Single-residue edits to a minibinder against a bacterial MaoC-like domain-containing protein

The starting design was an 84-residue minibinder that laid its first strand, two helices and adjoining loops against the strands and loops of a bacterial MaoC-like domain-containing protein. All structures and binding effects were predicted computationally rather than measured.

Target sequence: MTELVYQPKGLYFEDFGVGTRLRTAGRTITEADIVAFAGLSGDYNQIHTNAVHAAADTFGKRVAHGLLVQSIATGLAVQSGVIEGTVLAFRELDCKFSLPVFIGDTVHVTIDIVDVKALPRLRGGNVTMKYAVVNQDGAVVQRGNWVMLVKSRG

Starting design: GEKEIRYRIAYLLLMDEEDLEANVENVFEDEDPGSEEVKRQKREALEKLREVRARLRRLRAAGESPAADSVRLRSTPDGWEEIN

Computed backbone of the complex, before any changes:
């Protein structure tokens, strides 16, 4: 057997246990990320894209879009390897946007598996992940739950 | 051991009660959540953060500026103390 074939890195539904915890790698939020997300989303609100406006506003400098940070957080979860190639659907998301994230901040994600529910008709199950997005100072900037439909072993 | 907590004052002033709780949980995320000592330390940290946040909010309401940009707390056998 000499052919290399794609193999998912992710855990299958049956591999998730309540009480499993993980911490992802860190990722620095850059100006390029904000510009790209503004372009992708159309969200050019001045607090994200206008340094002069932001300098005079509440936080004194541009802030990252809350949804950009969420998107980066889910990417960090994929890069951790636990859900790479085994997620069928992102079913539910809730998020408290608690603190601003600035250009140059580094975030990582902590995840605690708090519920698993088999859905055999979908050949998988819902995994509920309590997450926190944490910056370089240890401050929780976003928090909530992700519910992901993860496929069963096959 | 000894733990330290450090937050920008601007962040601490923005935190509501659930944010304080989430931040305290993060401080102890590597610890055994079933440990009675860890549970005690979490309660004491939360109480100290509430106390400091209340003081800072009173300073802001009075139009005063705090001396530093951050608050630092250190664990002690009897609770948590503010340090510089």
């Amino acid at each position: 057997m000499t052919e290399l074939v794609y193999q998912p890195k992710g855990l299958y539904f049956e591999d998730f246990g309540v009480g499993t915890r993980l911490r992802t790698a860190g990722r620095t939020i850059t100006e390029a990320d904000i510009v790209a997300f503004a372009g992708l989303s159309g969200d050019y609100n001045q607090i994200h894209t206008n340094a002069v406006h932001a300098a005079a506003d509440t936080f004194g400098k541009r802030v990252a879009h809350g949804l950009l940070v969420q998107s980066i957080a889910t990417g960090l979860a994929v890069q951790s390897g636990v859900i790479e190639g085994t997620v069928l659907a992102f079913r539910e998301l809730d998020c408290k946007f608690s603190l601003p994230v600035f250009i140059g901040d580094t975030v990582h994600v902590t995840i605690d598996i708090v519920d698993v529910k088999a859905l055999p008709r979908l050949r998988g199950g819902n995994v509920t992940m309590k997450y926190a997005v944490v910056n370089q100072d240890g401050a929780v900037v976003q928090r909530g739950n992700w519910v992901m439909l993860v496929k069963s072993r096959g | 051991g000894e733990k330290e907590i450090r937050y920008r004052i601007a962040y601490l002033l923005l935190m509501d009660e659930e944010d304080l709780e989430a931040n305290v949980e993060n401080v102890f995320e590597d610890e055994d959540p079933g440990s009675e000592e860890v549970k005690r330390q979490k309660r004491e940290a939360l109480e100290k953060l509430r106390e400091v946040r209340a003081r800072l909010r009173r300073l802001r309401a009075a139009g005063e500026s705090p001396a530093a940009d951050s608050v630092r707390l250190r664990s002690t056998p009897d609770g948590w103390e503010e340090i510089n």

Binder Tyr7, Tyr11, Leu14 and Met15 covered a nonpolar patch formed by target Phe59, Leu99, Pro100, Phe102 and Ala139. Binder Asp16, Glu18 and Asp19 faced target Lys96 and Arg143, while binder Asn23 and Asn26 lay near target Val140. Further salt bridges joined binder Arg8 to target Asp137 and binder Glu29 to target Arg23. Each candidate carried one edit to the parent, the best design at that point.

Changing aspartate 19 to glutamine gave a large predicted loss relative to the parent. The aspartate, on the second helix, had formed salt bridges with target Lys96 and Arg143 and a hydrogen bond with Ser98. With neutral glutamine no reliable pose emerged, suggesting that the charge mattered.

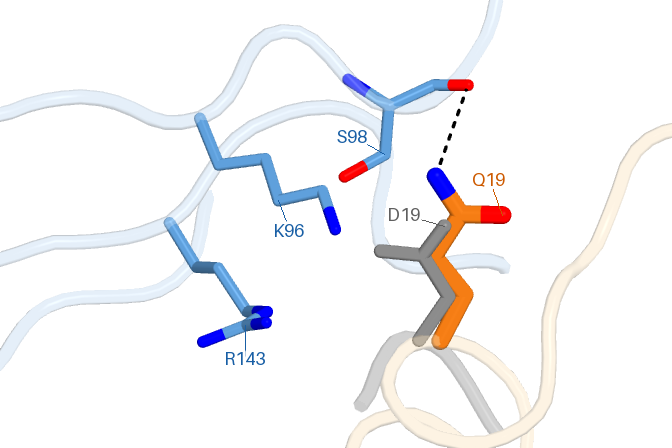
Aspartate 19 (gray) to glutamine (orange), with target Lys96, Ser98 and Arg143 in blue. Each close-up shows one of several predicted models, with close polar atoms joined by dashes; the text follows the consensus of the predictions, so the two can differ.

Predicted affinity for the leucine 14 to alanine candidate went down. From the first helix, leucine had rested against target Phe59 and Leu99. Alanine was probably too short to cover them, and the binder could not be placed with confidence.

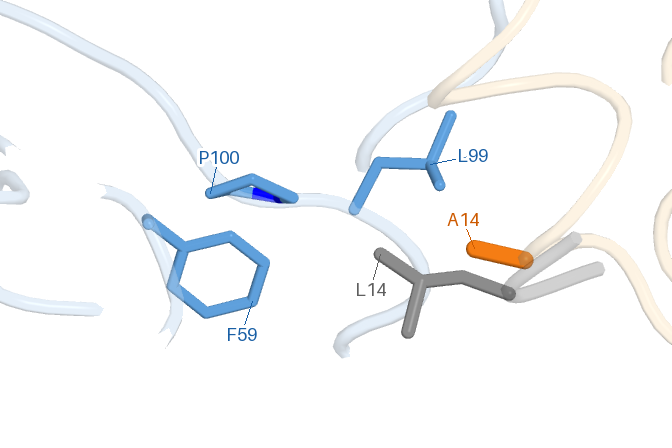
Leucine 14 to alanine, beside target Phe59, Leu99 and Pro100.

Introduced into a binder loop, proline 33 to tryptophan compromised the computed affinity. Proline had only grazed target Arg21, so contacts did little to explain why the pose became uncertain. Its rigid ring may have helped to shape the loop.

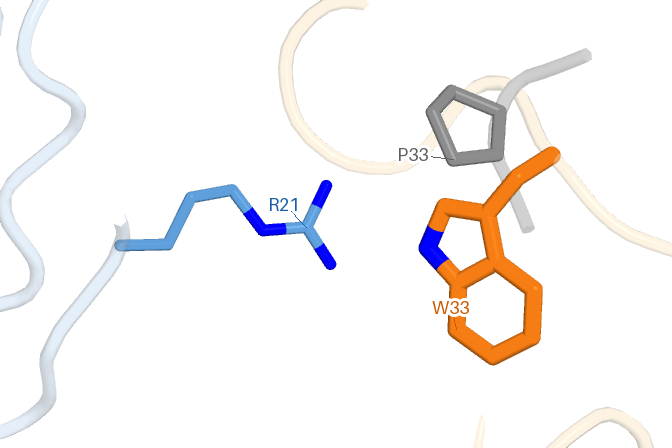
Proline 33 to tryptophan, overlaid on the parent's pose near target Arg21.

With aspartate 19 changed to arginine, binding was predicted to be reduced. No dependable pose was found with a positive side chain in the position that had paired with target Lys96 and Arg143. Like glutamine, arginine pointed to a need for negative charge here.

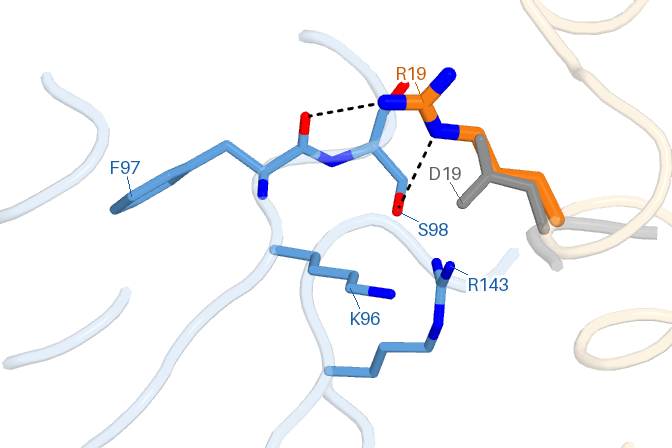
Aspartate 19 to arginine, with target Lys96, Ser98 and Arg143.

When modeled, tyrosine 7 to phenylalanine appeared to leave binding essentially unaffected. This strand position lost steady contact with target Ala139, while binder Tyr11 moved its hydrogen bond and packing from target Pro100 to Asp137, perhaps in compensation. The parent was retained.

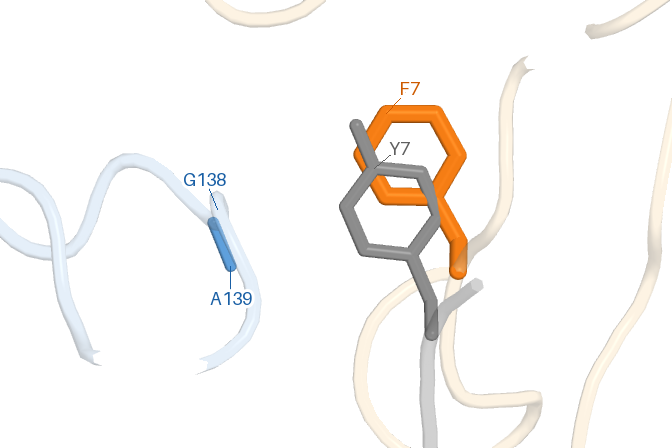
Tyrosine 7 to phenylalanine, near target Gly138 and Ala139.

The predicted outcome for glutamate 18 to lysine was neither a clear gain nor a loss, and the edit was not kept. A salt bridge to target Arg143 dwindled to a glancing contact. Tolerance of charge reversal suggested that this position mattered much less than its neighbor, Asp19.

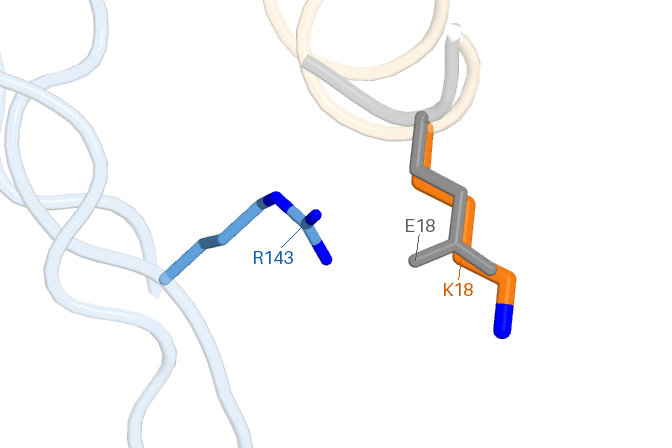
Glutamate 18 to lysine, beside target Arg143.

Predicted affinity for the tyrosine 11 to isoleucine candidate fell sharply. The tyrosine, on the first helix, had contacted target Leu99, Pro100, Phe102 and Ala139 and hydrogen-bonded to the Pro100 backbone. Isoleucine, lacking both the broad ring and the hydroxyl, presumably could not span this patch, and no convincing pose remained.

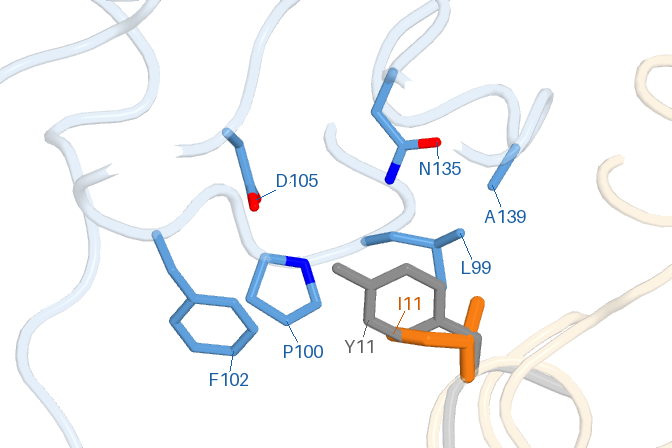
Tyrosine 11 to isoleucine, overlaid on the parent's pose among target Leu99, Pro100, Phe102 and Ala139.

Placed in the second helix, phenylalanine 28 to lysine lowered the expected affinity. Phenylalanine had made no consistent target contact, yet the candidate's placement became uncertain. An effect on the binder's own fold was one possible explanation.

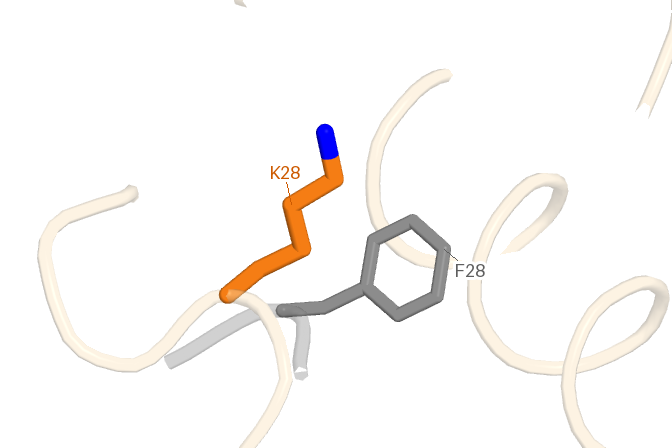
Phenylalanine 28 to lysine, with no target residue close enough to draw.

With aspartate 30 changed to serine, predicted binding was maintained. This loop residue gave up only a marginal contact with target Arg21, so little seemed to be at stake. The starting design remained the parent.

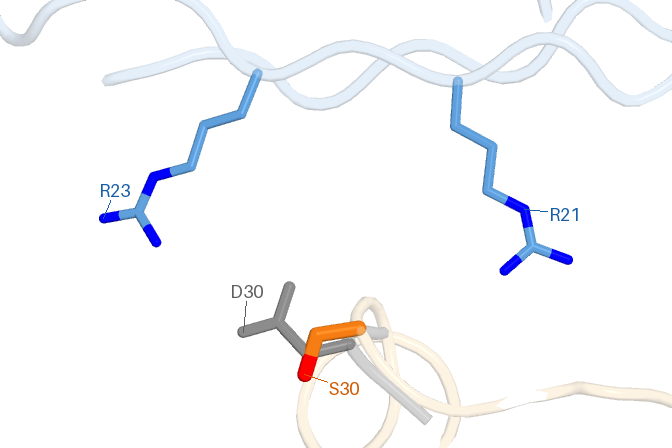
Aspartate 30 to serine, near target Arg21 and Arg23.

In the model, asparagine 26 to tyrosine appeared to enhance binding. Asparagine had touched target Val134 and Val140 and hydrogen-bonded to the Gly138 backbone. Tyrosine reached farther from the second helix, lying against target His108, Thr110, Val134 and Gly138 and hydrogen-bonding to Arg23 and His108. A ring with a polar tip seemed to suit this mixed surface, although binder Tyr11 lost its hydrogen bond to target Pro100. This candidate became the parent.

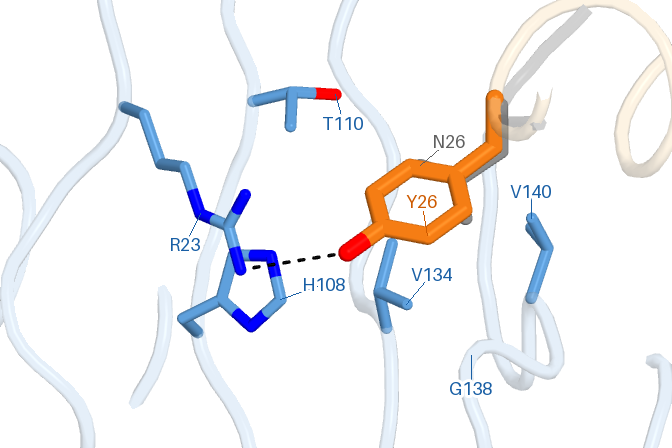
Asparagine 26 to tyrosine, among target Arg23, His108, Thr110 and Val134.

Against the new parent, tyrosine 26 to phenylalanine was a predicted loss. The ring still met target Val134 and Gly138, but the hydrogen bonds to Arg23 and His108 and the packing against His108 and Thr110 disappeared. The hydroxyl therefore seemed to contribute.

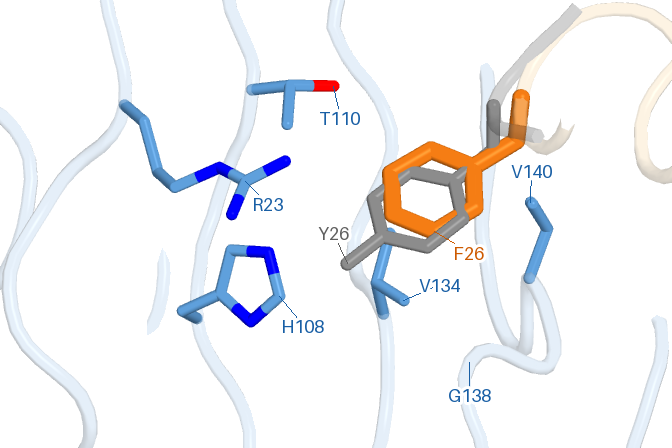
Tyrosine 26 to phenylalanine, with target Arg23, His108, Val134 and Gly138.

Computed affinity for the arginine 8 to lysine candidate went up, and the edit was carried forward. Both side chains formed a salt bridge from the first strand to target Asp137, and binder Tyr11 shifted its packing from target Pro100 to Asp137. These contacts did not clearly explain the gain.

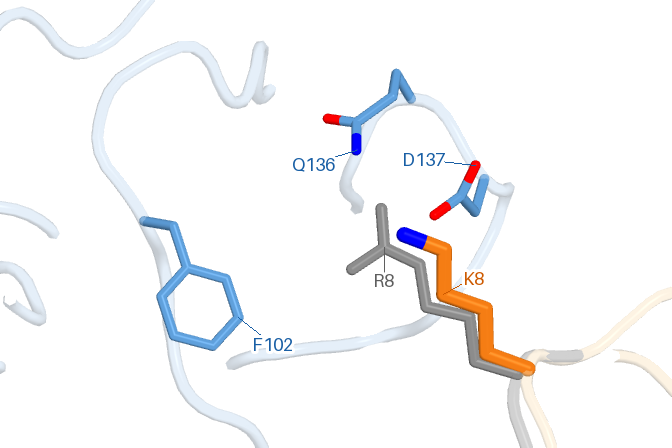
Arginine 8 to lysine, near target Phe102, Gln136 and Asp137.

Introduced into the loop after the second helix, glutamate 31 to glutamine conserved the predicted affinity. A faint contact with target Arg21 became a backbone hydrogen bond, with no evident benefit, and the edit was not adopted.

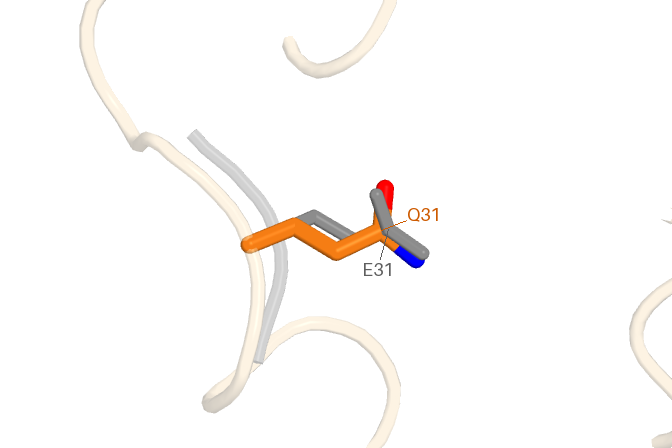
Glutamate 31 to glutamine, with no target residue within drawing range.

With tyrosine 26 changed to alanine, binding was expected to weaken. Alanine retained only the contact with target Val134, and binder Lys8 lost its salt bridge to target Asp137. Binder Glu29 picked up contacts with target Arg23, His108 and Thr110, but these apparently did not replace the tyrosine.

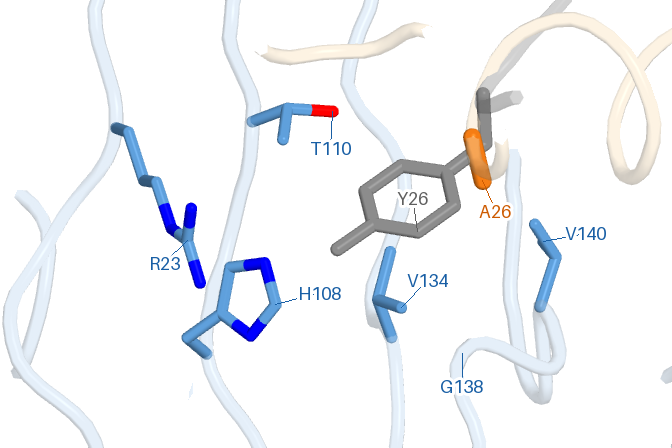
Tyrosine 26 to alanine, among target Arg23, His108, Thr110 and Val134.

As modeled, glutamate 29 to phenylalanine appeared to enhance binding greatly. This loop position lost its salt bridge to target Arg23 but kept its backbone hydrogen bond to Arg21, and the ring settled against target Arg21, Leu22, Thr110 and Ile111. Binder Asp30 took over the pairing with target Arg23, while binder Ala22 and Tyr26 gained contacts with target Arg143 and Val140, respectively. The benefit plausibly came from burying more strand surface while still satisfying the arginine. This candidate became the parent.

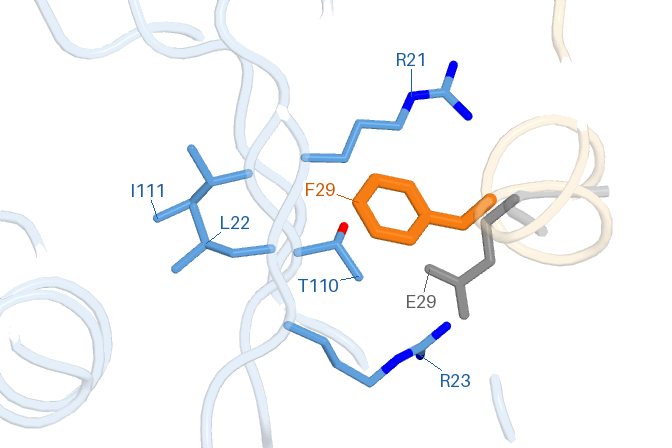
Glutamate 29 to phenylalanine, with target Arg21, Leu22, Arg23, Thr110 and Ile111.

The computed outcome for aspartate 30 to tyrosine was a loss. The new salt bridge to target Arg23 gave way to a slight touch, and binder Tyr26 lost its hydrogen bond to the same arginine. Binder Met15 and Ala22 also lost their packing. Serine had been tolerated here, but before the salt bridge existed, so either lost charge or added bulk could have been responsible.

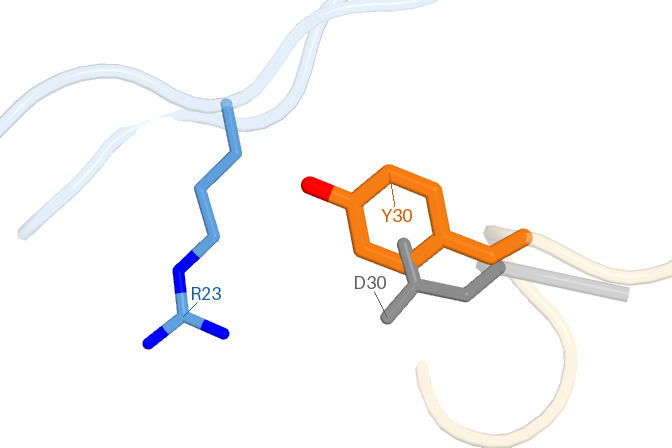
Aspartate 30 to tyrosine, beside target Arg23.

Predicted affinity for the glutamate 31 to aspartate candidate stayed about the same, and the parent was kept. The backbone hydrogen bond to target Arg21 persisted, consistent with a contact that depended little on the side chain.

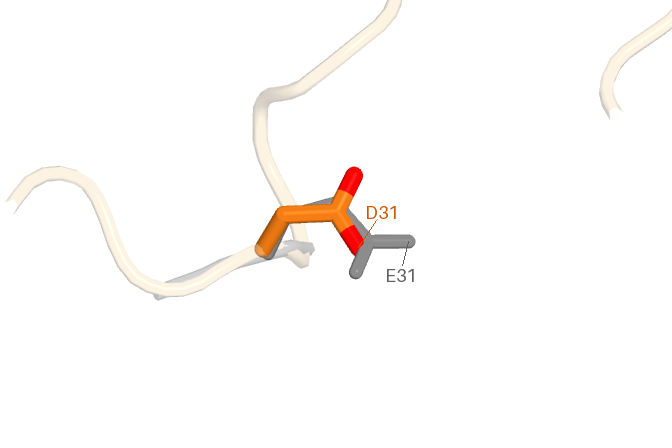
Glutamate 31 to aspartate, with no target residue near enough to show.

Introduced into the parent that now carried Lys8 and Phe29, tyrosine 26 to phenylalanine compromised the predicted affinity. This time the ring kept most of its packing, losing only target Val140, but the hydrogen bonds to Arg23 and His108 were again absent. This strengthened the case for the hydroxyl.

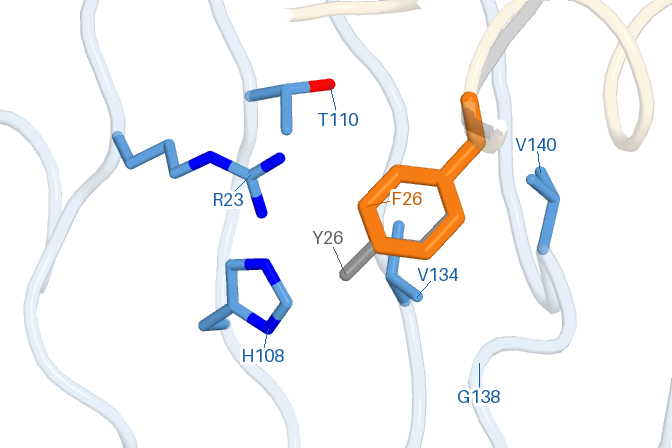
Tyrosine 26 to phenylalanine, with target Arg23, His108, Thr110 and Val140.

The best design combined arginine 8 to lysine, asparagine 26 to tyrosine and glutamate 29 to phenylalanine. It had a confidently modeled interface and was predicted to bind far better than the starting design.

Final design: GEKEIRYKIAYLLLMDEEDLEANVEYVFFDEDPGSEEVKRQKREALEKLREVRARLRRLRAAGESPAADSVRLRSTPDGWEEIN

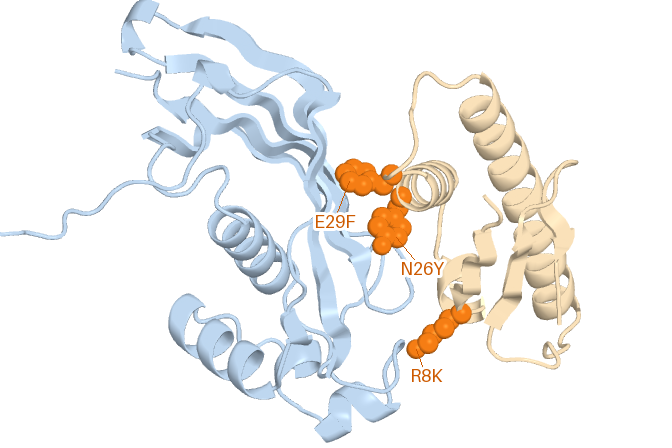
The final complex, with the target pale blue, the binder pale orange and the side chains that differ from the start as orange spheres.

Overall, the predictions favored a binder with aromatic side chains at three positions: tyrosine 11 by target Leu99 and Ala139, tyrosine 26 with its hydroxyl available to target Arg23 and His108, and phenylalanine 29 against target Leu22, Thr110 and Ile111. They also favored leucine 14 on target Leu99, aspartate 19 between target Lys96 and Arg143, lysine 8 opposite target Asp137 and, once Phe29 was present, aspartate 30 opposite target Arg23. Binder positions 7, 18 and 31 tolerated the substitutions tried. The predictions argued against removing the negative charge at 19, trimming the side chains at 11, 14 or 26, or placing tyrosine at 30. They also advised caution with binder Phe28 and Pro33, where the edits tried were costly despite little direct contact with the target.